# Fitting a nanobody to integration host factor subunit alpha

How can a binder cover a surface where greasy and charged side chains lie close together? Burying hydrocarbon is favorable, but every polar group stripped of water needs a new partner. That is the problem posed by this site on integration host factor subunit alpha from Sphingomonadaceae.

Target sequence, possibly one domain of the protein: MARDGKTLTRAQIAKAISRNTPITVVQAYAFADAILEHMACALERGENVKISRFGTFVQREKGRRLARNPNTGEKAVVTARRVVTFNPSDFLRQRVAGPID

Starting nanobody (VHH): QVQLVESGGGLVQAGDSLRLSCAASGRSFSIIIMAWFRQAPGKEREFVAAINWSRGTTYYADSVRGRFTISKDNAKNTVNLRMNSLKSEDTAIYYCAAPAAYYDSSGNTVIDDLYWGQGTQVTVSS

This is the structural model for those sequences.
């Protein structure tokens, strides 16, 4: 876990898997990459992605809205689009909500 | 929700070939990656080979590269491991394993635990 204010990356996850299992970093990348790719494909199809005891990646539609072009100042209609939000599981929320410090 | 069943193990002589199969079955699932691991007596389980289901990309442990070939059959949800030029050090119980996804009643793609087969014995005599 990166504790110095850095973001946990796929590479750090693969290294952690490799240090704790009898597989190499290359093999750990293969598993992580395949899982993330499968999640991405499911989201592209409009499916939510649930990871047990972790949370759910939920798709929501953002409605049409008016936005200002920061370069020109002109207002334009932004069409409806899909966004992905993450809803933590109860299990994960309890782990994160533990004592601070 | 996913069951993995290996087959094709047996007793062979060094230099021989074997073909292992792993069939995945279950209700409303998809395979993400299928991998073979092996465990020799008194040793830790080690990675052998894997195939990314959607891309077909293959991965091999160095000890088997060039001798083993992993392939898949999408129609049967089956992965095969063709093992050529077998050596006595290939003697082990071979397990297939898959991280898989299933679809729940609400239509969510659920990525759950890693599924393992019960294993198939391969014994290579010198």
């Amino acid at each position: 876990m990166a504790r110095d204010g850095k973001t946990l990356t796929r590479a750090q996850i693969a290294k952690a898997i490799s240090r704790n299992t009898p597989i190499t970093v290359v093999q750990a990348y293969a598993f992580a990459d395949a899982i993330l790719e499968h999640m991405a494909c499911a989201l592209e199809r409009g499916e939510n992605v649930k990871i047990s005891r972790f949370g759910t990646f939920v798709q929501r539609e953002k409605g049409r809205r008016l936005a200002r072009n920061p370069n020109t100042g002109e207002k334009a209609v932004v069409t409806a689009r899909r966004v992905v939000t993450f809803n933590p599981s109860d299990f994960l929320r309890q782990r994160v909500a533990g004592p601070i410090d | 929700q996913v069951q993995l069943v290996e087959s094709g193990g047996g007793l062979v002589q060094a230099g021989d070939s074997l073909r292992l199969s792993c069939a995945a079955s279950g209700r409303s699932f998809s395979i993400i990656i299928m991998a073979w691991f092996r465990q020799a007596p008194g040793k830790e389980r080690e990675f052998v080979a894997a195939i990314n289901w959607s891309r077909g990309t293959t991965y091999y442990a160095d000890s088997v590269r060039g001798r083993f070939t992993i392939s898949k059959d999408n129609a049967k949800n089956t992965v095969n491991l063709r093992m050529n030029s077998l050596k006595s050090e290939d003697t082990a119980i071979y397990y297939c394993a898959a991280p898989a996804a299933y679809y729940d009643s609400s239509g969510n793609t659920v990525i759950d635990d890693l599924y393992w087969g019960q294993g198939t014995q391969v014994t290579v005599s010198s």

All outcomes here are predicted from computed structures of the complex, and none is measured. Numbering is sequential along each chain, not by an antibody scheme. Mutations are always in the binder, usually in its CDR loops, and each trial is compared with the parent, the best design so far.

The starting nanobody has no reliable placement on the target, so its residues have no assignable contacts.

## CDR1 and the flanks of CDR3

Trial 1. What does P99L+V110Y+D112N do to CDR3, where it removes a rigid ring, adds an aromatic side chain and neutralizes a charge?

Prediction: The variant scores below the parent, which is kept. Its placement is also uncertain, so contacts cannot explain the drop.

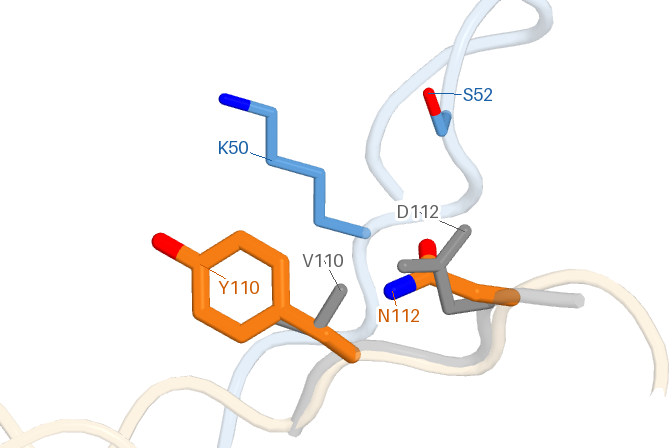
V110Y and D112N near target Lys50 and Ser52, with old side chains in gray, new ones in orange and target residues in blue. In every panel, a dashed line is a polar contact in that particular model; the discussion ignores those that don't recur across predictions.

Trial 2. How does I111Q fare, replacing a branched CDR3 hydrocarbon with a polar amide?

Prediction: Predicted binding is weaker, and Ile111 stays. Losing hydrophobic surface could be the cause, but there is no dependable complex to check.

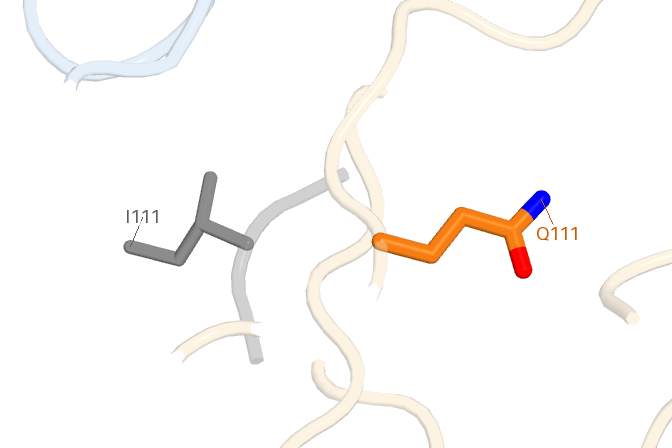
I111Q, with the old binder laid onto the new pose and no target residue close enough to draw.

Trial 3. What follows from I33V, which shortens a CDR1 side chain by one carbon?

Prediction: The mutation is predicted to be harmful and is dropped. The binder remains unplaced, leaving the reason open.

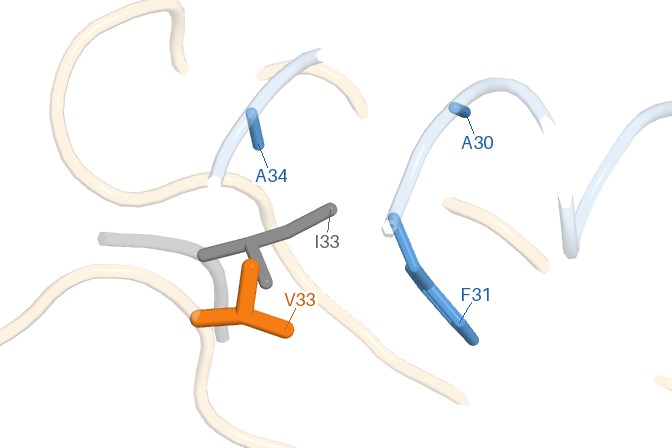
I33V with target Ala30, Phe31 and Ala34.

Trial 4. What happens when T109Y+V110R puts an aromatic ring and a positive charge in place of two small, branched CDR3 residues?

Prediction: Predicted affinity decreases, so the parent stands. Both new side chains are bulkier, but no trustworthy model shows whether that matters.

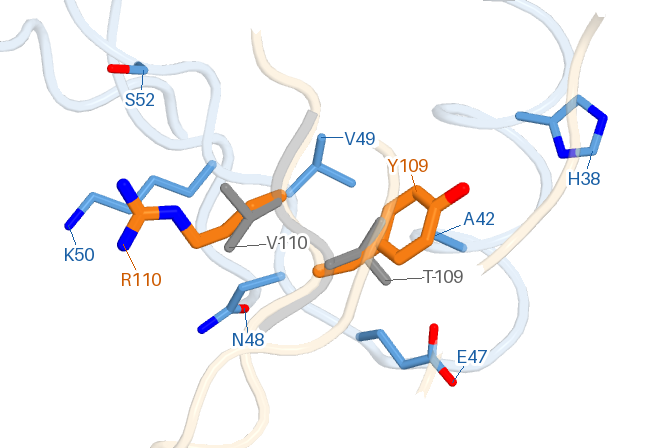
T109Y+V110R with target His38, Ala42, Glu47 to Lys50 and Ser52.

Trial 5. How does CDR1 respond to I32M, which keeps a hydrophobic side chain but makes it unbranched and more flexible?

Prediction: This variant scores below the parent and is set aside. It offers no credible contacts to interpret.

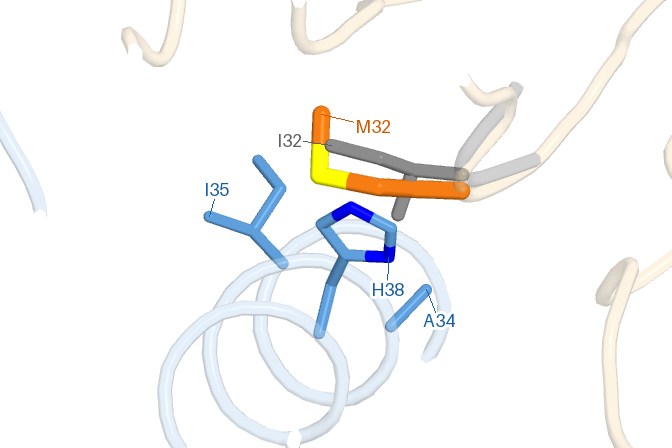
I32M with target Ala34, Ile35 and His38.

Trial 6. What is the effect of I33P+P99K, which constrains the CDR1 backbone while exchanging a CDR3 proline for a flexible, charged residue?

Prediction: The pair is predicted to be harmful, and neither mutation is kept. With the placement unresolved, either could be responsible.

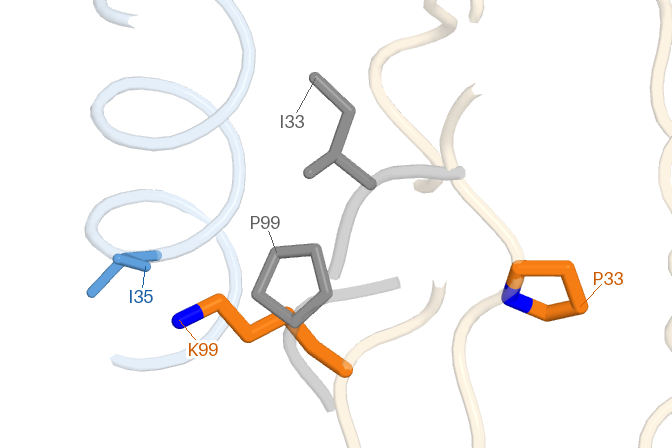
I33P+P99K near target Ile35, with the old binder laid onto the new pose.

## Central CDR3 and CDR2

Trial 7. What comes of Y103H+N108S, which makes two CDR3 side chains smaller while keeping their ability to hydrogen-bond?

Prediction: Predicted binding is about the same, and the parent remains. Since neither design docks convincingly, the tie says little about these positions.

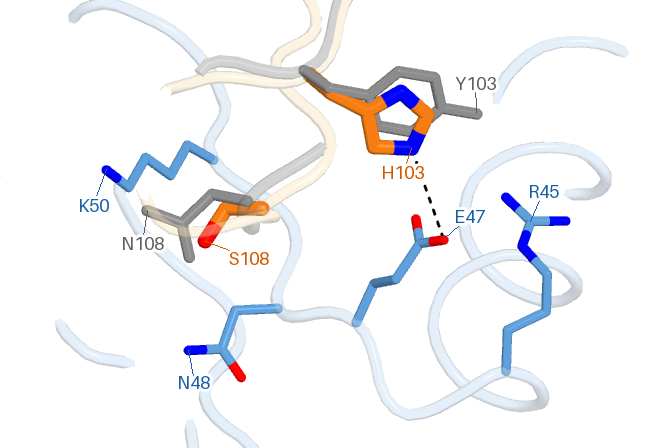
Y103H+N108S with target Arg45, Glu47, Asn48 and Lys50.

Trial 8. How does Y103K alone compare, trading the same tyrosine for a positive charge?

Prediction: The mutation is predicted to be harmless but brings no gain, so it is not adopted. The binder's position is still uncertain.

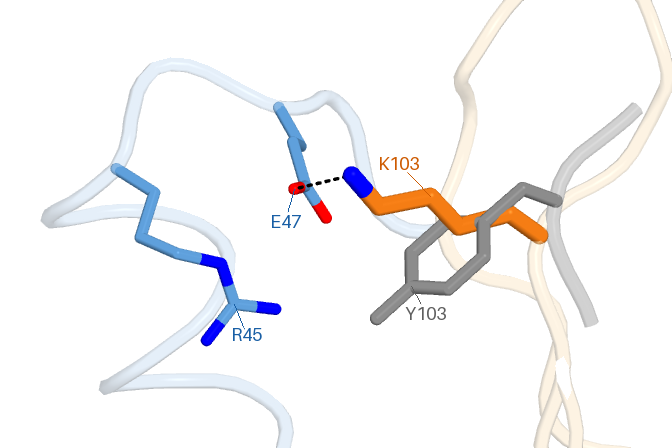
Y103K with target Arg45 and Glu47.

Trial 9. What does S54R+I111Y do, placing a long, positive side chain in CDR2 and a hydroxyl-bearing ring in CDR3?

Prediction: The variant scores far above the parent and replaces it. A well-defined complex now appears, with binder Arg54 resting against target Cys41. Binder Tyr111 lies against target His38, Met39 and Val49 and hydrogen-bonds to His38, while its backbone pairs with that of target Lys50 and Ser52.

Tyrosine plausibly suits this spot because it covers hydrophobic surface and also satisfies a polar neighbor. The mutations arrive together, however, so the gain belongs to the pair.

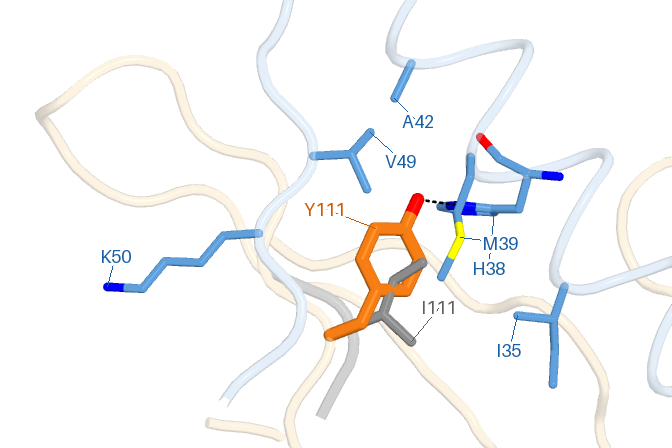
I111Y with target Ile35, His38, Met39, Ala42, Val49 and Lys50.

## Target His38 and the nearby strand

Trial 10. Binder Ser30 in CDR1 hydrogen-bonds to target His38, and Gly107 in CDR3 makes a backbone hydrogen bond with target Asn48. What happens with S30A+G107A?

Prediction: Predicted affinity decreases sharply, and the pair is discarded. The complex loses its definition. Alanine lacks serine's hydroxyl and cannot readily adopt some backbone shapes open to glycine, so either change might be the cause.

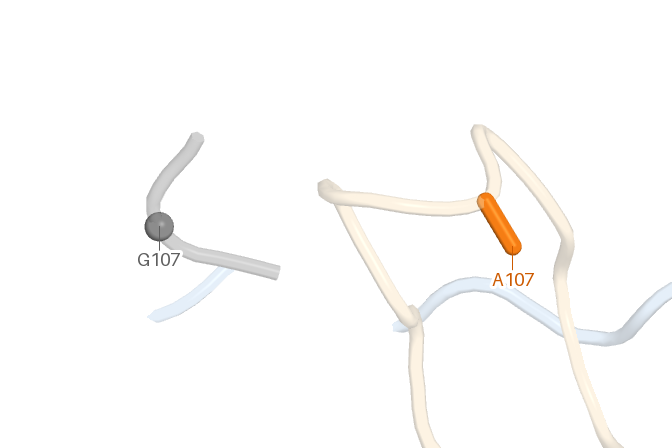
G107A in the variant laid onto the earlier design's pose, with no target residue close enough to draw.

Trial 11. Binder Thr109 touches target Ala42, hydrogen-bonds to Glu47 and pairs with the backbone of Asn48 and Lys50. Binder Tyr111 bonds to target His38 and covers Met39 and Val49. How does T109S+Y111F fare, removing a methyl and a hydroxyl?

Prediction: Predicted binding is much weaker, so the parent is retained. Ser109 keeps its hydrogen bonds but no longer reaches target Ala42. Phe111 covers the same side chains but loses the bonds to target His38 and the Ser52 backbone. The backbone bond from binder Gly107 also disappears.

Binder Tyr103 gains contact with target Glu47, and binder Asp112 bonds to target Ser52, evidently without compensating. The methyl, the hydroxyl or both probably matter.

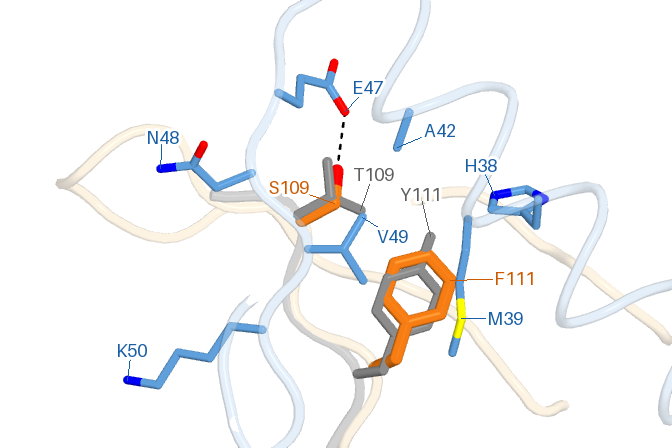
T109S+Y111F with target His38, Met39, Ala42 and Glu47 to Lys50.

Trial 12. What does Y111D do alone, putting a short acid where the ring meets target His38, Met39 and Val49?

Prediction: It scores far below the parent and is rejected. No reliable placement survives, even with binder Arg54 present. Aspartate probably leaves the hydrophobic patch uncovered and is costly to bury beside it.

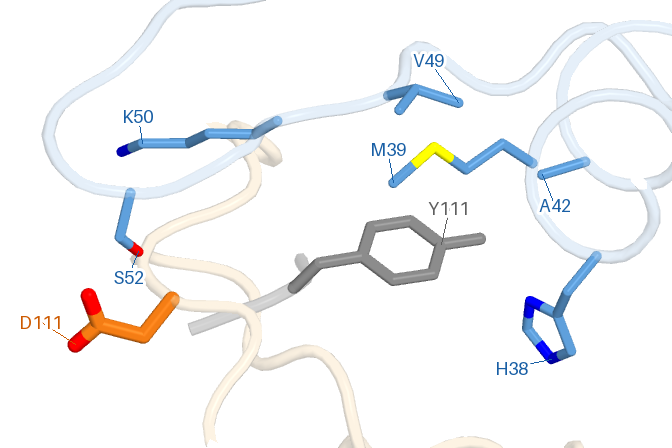
Y111D in the variant laid onto the earlier design's pose, with target His38, Met39, Ala42, Val49, Lys50 and Ser52.

## The target's helical face

Trial 13. Binder Pro99, near the start of CDR3, makes no consistent contact with the target. What is the effect of P99F?

Prediction: The mutation is predicted to be helpful and joins the parent. Phe99 reaches target Ile35, and this hydrophobic contact seems to outweigh losing the backbone bond between binder Gly107 and target Asn48. The leucine and lysine tried here came with other mutations in an unplaced binder, so they make poor comparisons.

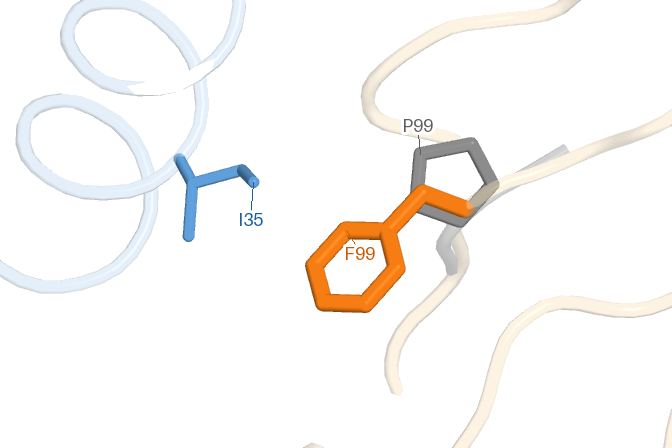
P99F with target Ile35.

Trial 14. Binder Ile33 sits against target Phe31 and Ala34. How does its isomer perform in I33L?

Prediction: Predicted affinity is essentially unchanged, and Ile33 stays. Leucine touches the same target residues, suggesting that either branching pattern fits. Binder Tyr111 adds a bond to the target His38 backbone, and binder Asp112 meets target Ser52, with no clear benefit.

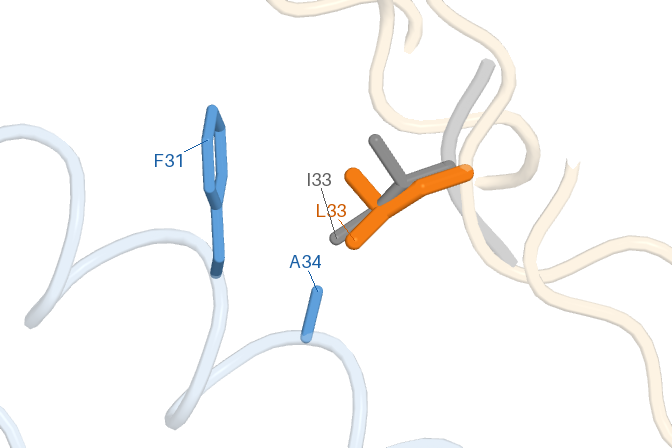
I33L with target Phe31 and Ala34.

Trial 15. In CDR3, Ala101 only grazes target His38, and Tyr103 just brushes target Arg45 and Glu47. What follows from A101G+Y103L?

Prediction: The pair is predicted to be very harmful and is dropped. Neither new residue holds a contact, though binder Asp112 gains a hydrogen bond to target Ser52. Such light losses do not explain so large a decline. Glycine may loosen the loop, or leucine may be a poor neighbor for the charged target residues.

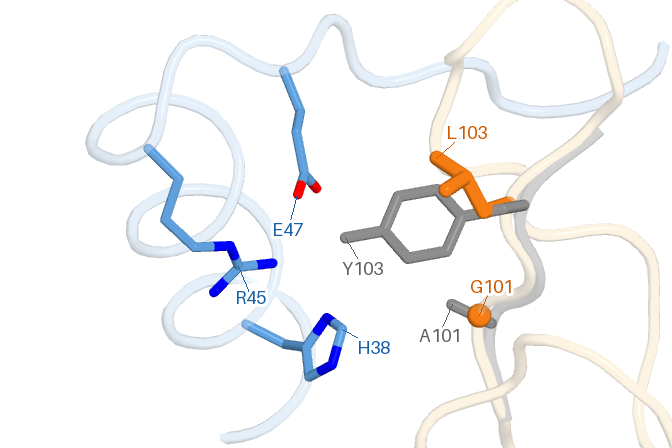
A101G+Y103L with target His38, Arg45 and Glu47.

Trial 16. Binder Phe99 meets target Ile35, while binder Tyr111 engages target His38, Met39, Val49 and the nearby backbone. What does F99W+Y111L do, enlarging one ring and removing the other?

Prediction: The variant scores well below the parent, which carries on. Trp99 still touches target Ile35. Leu111 contacts target Met39, Val49 and Ile51 and keeps the Lys50 backbone bond, but loses His38 and the Ser52 backbone bond. As with Phe111, hydrophobic contact alone may be insufficient, although tryptophan's bulk could also contribute.

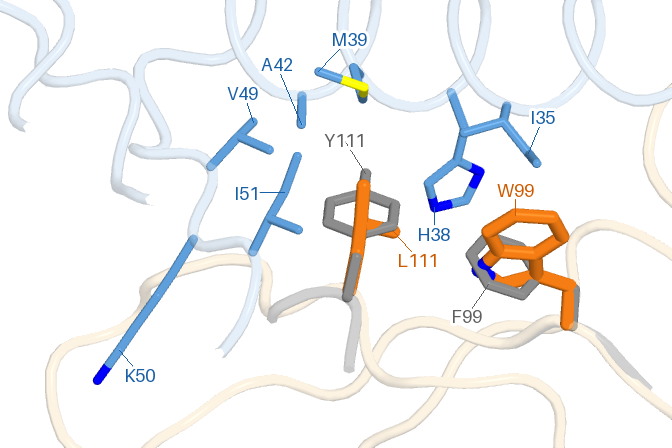
F99W+Y111L with target Ile35, His38, Met39, Ala42, Val49, Lys50 and Ile51.

## The target's loop, strands and helix

Trial 17. In CDR3, Tyr103 lightly touches target Arg45 and Glu47, Asn108 hydrogen-bonds to target Asn48, and Asp113 has no lasting contact. How does Y103R+N108F+D113G compare?

Prediction: Predicted binding is stronger, and all three mutations are carried forward. Arg103 lies against target Glu47 and forms a salt bridge with it. Phe108 gives up the hydrogen bond but spreads over target Asn48, Val49, Lys50, Thr56 and Val58, while Gly113 makes no regular contact. Binder Tyr111 gains bonds to the backbone of target His38 and Met39, and binder Arg55 loses its salt bridge with target Glu37.

Charge pairing and broader coverage of the strands are both plausible reasons, though no mutation is isolated. The tie with Y103K in trial 8 does not contradict this, because that binder had no settled position.

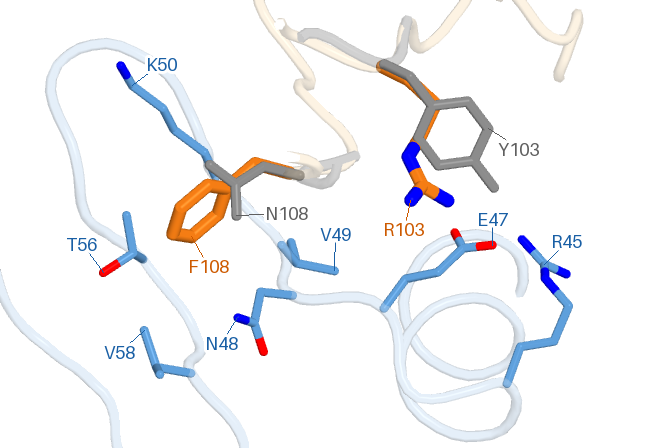
Y103R+N108F with target Arg45, Glu47 to Lys50, Thr56 and Val58.

Trial 18. Binder Ile33 contacts target Phe31 and Ala34, and binder Val110 leans on target Lys50. What happens when I33V+V110A trims both?

Prediction: Predicted affinity decreases, so both mutations are discarded. Ala110 still touches target Lys50, but Val33 reaches only target Phe31. Binder Tyr111 loses its bond to the target His38 backbone, while binder Arg55 regains its salt bridge with target Glu37. Valine may be too short here, which fits trial 3 and the tolerance of leucine, but V110A could share the cost.

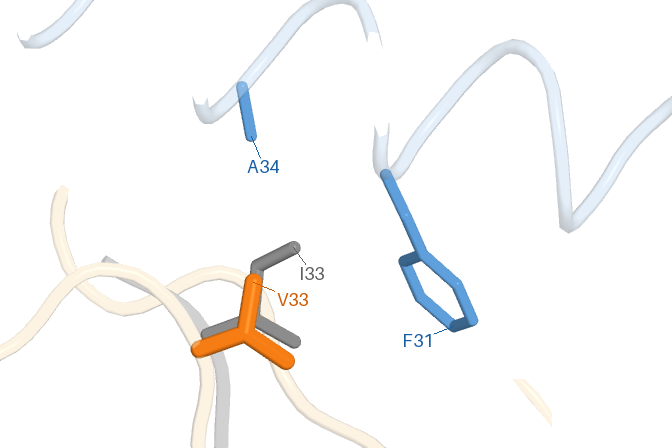
I33V with target Phe31 and Ala34.

## The whole interface

The best design is the one from trial 17, carrying S54R+P99F+Y103R+N108F+I111Y+D113G. It scores far above the starting nanobody, and its interface is modelled with confidence.

Final sequence: QVQLVESGGGLVQAGDSLRLSCAASGRSFSIIIMAWFRQAPGKEREFVAAINWRRGTTYYADSVRGRFTISKDNAKNTVNLRMNSLKSEDTAIYYCAAFAAYRDSSGFTVYDGLYWGQGTQVTVSS

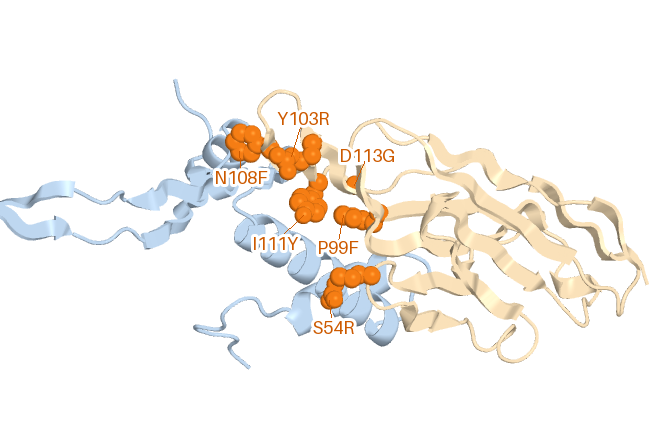
The final complex, with the target in pale blue, the binder in pale orange and side chains that differ from the start as orange spheres.

The predictions favor a CDR3 that runs along the target's backbone, with Thr109 pairing with target Asn48 and Lys50, and Tyr111 with Lys50 and Ser52. Position 111 does best as tyrosine, which covers target Met39 and Val49 while hydrogen-bonding to His38. Beside this core, the favored design has an aromatic Phe108 over the strands and Val110 against target Lys50. Its arginines at 103 and 54 pair with target Glu47 and Glu37, respectively.

On the helical face, the models favor hydrophobic side chains: phenylalanine at 99 against target Ile35, isoleucine or leucine at 33 against Phe31 and Ala34, and Ile32 against Ala34, Ile35 and His38. Binder Ser30 adds a hydrogen bond to target His38. Binder Phe37, Phe47, Ala50 and Tyr59, never varied, extend the contact across target Pro22, Ile23, Gln27, Ala30 and Phe31.

The predictions argue most directly against an acid at 111 and against shortening Ile33. On the evidence of combined mutations, they also discourage losing the hydroxyl at 30 or 111, trimming Thr109 or Val110, and adding or removing glycine at 101 or 107.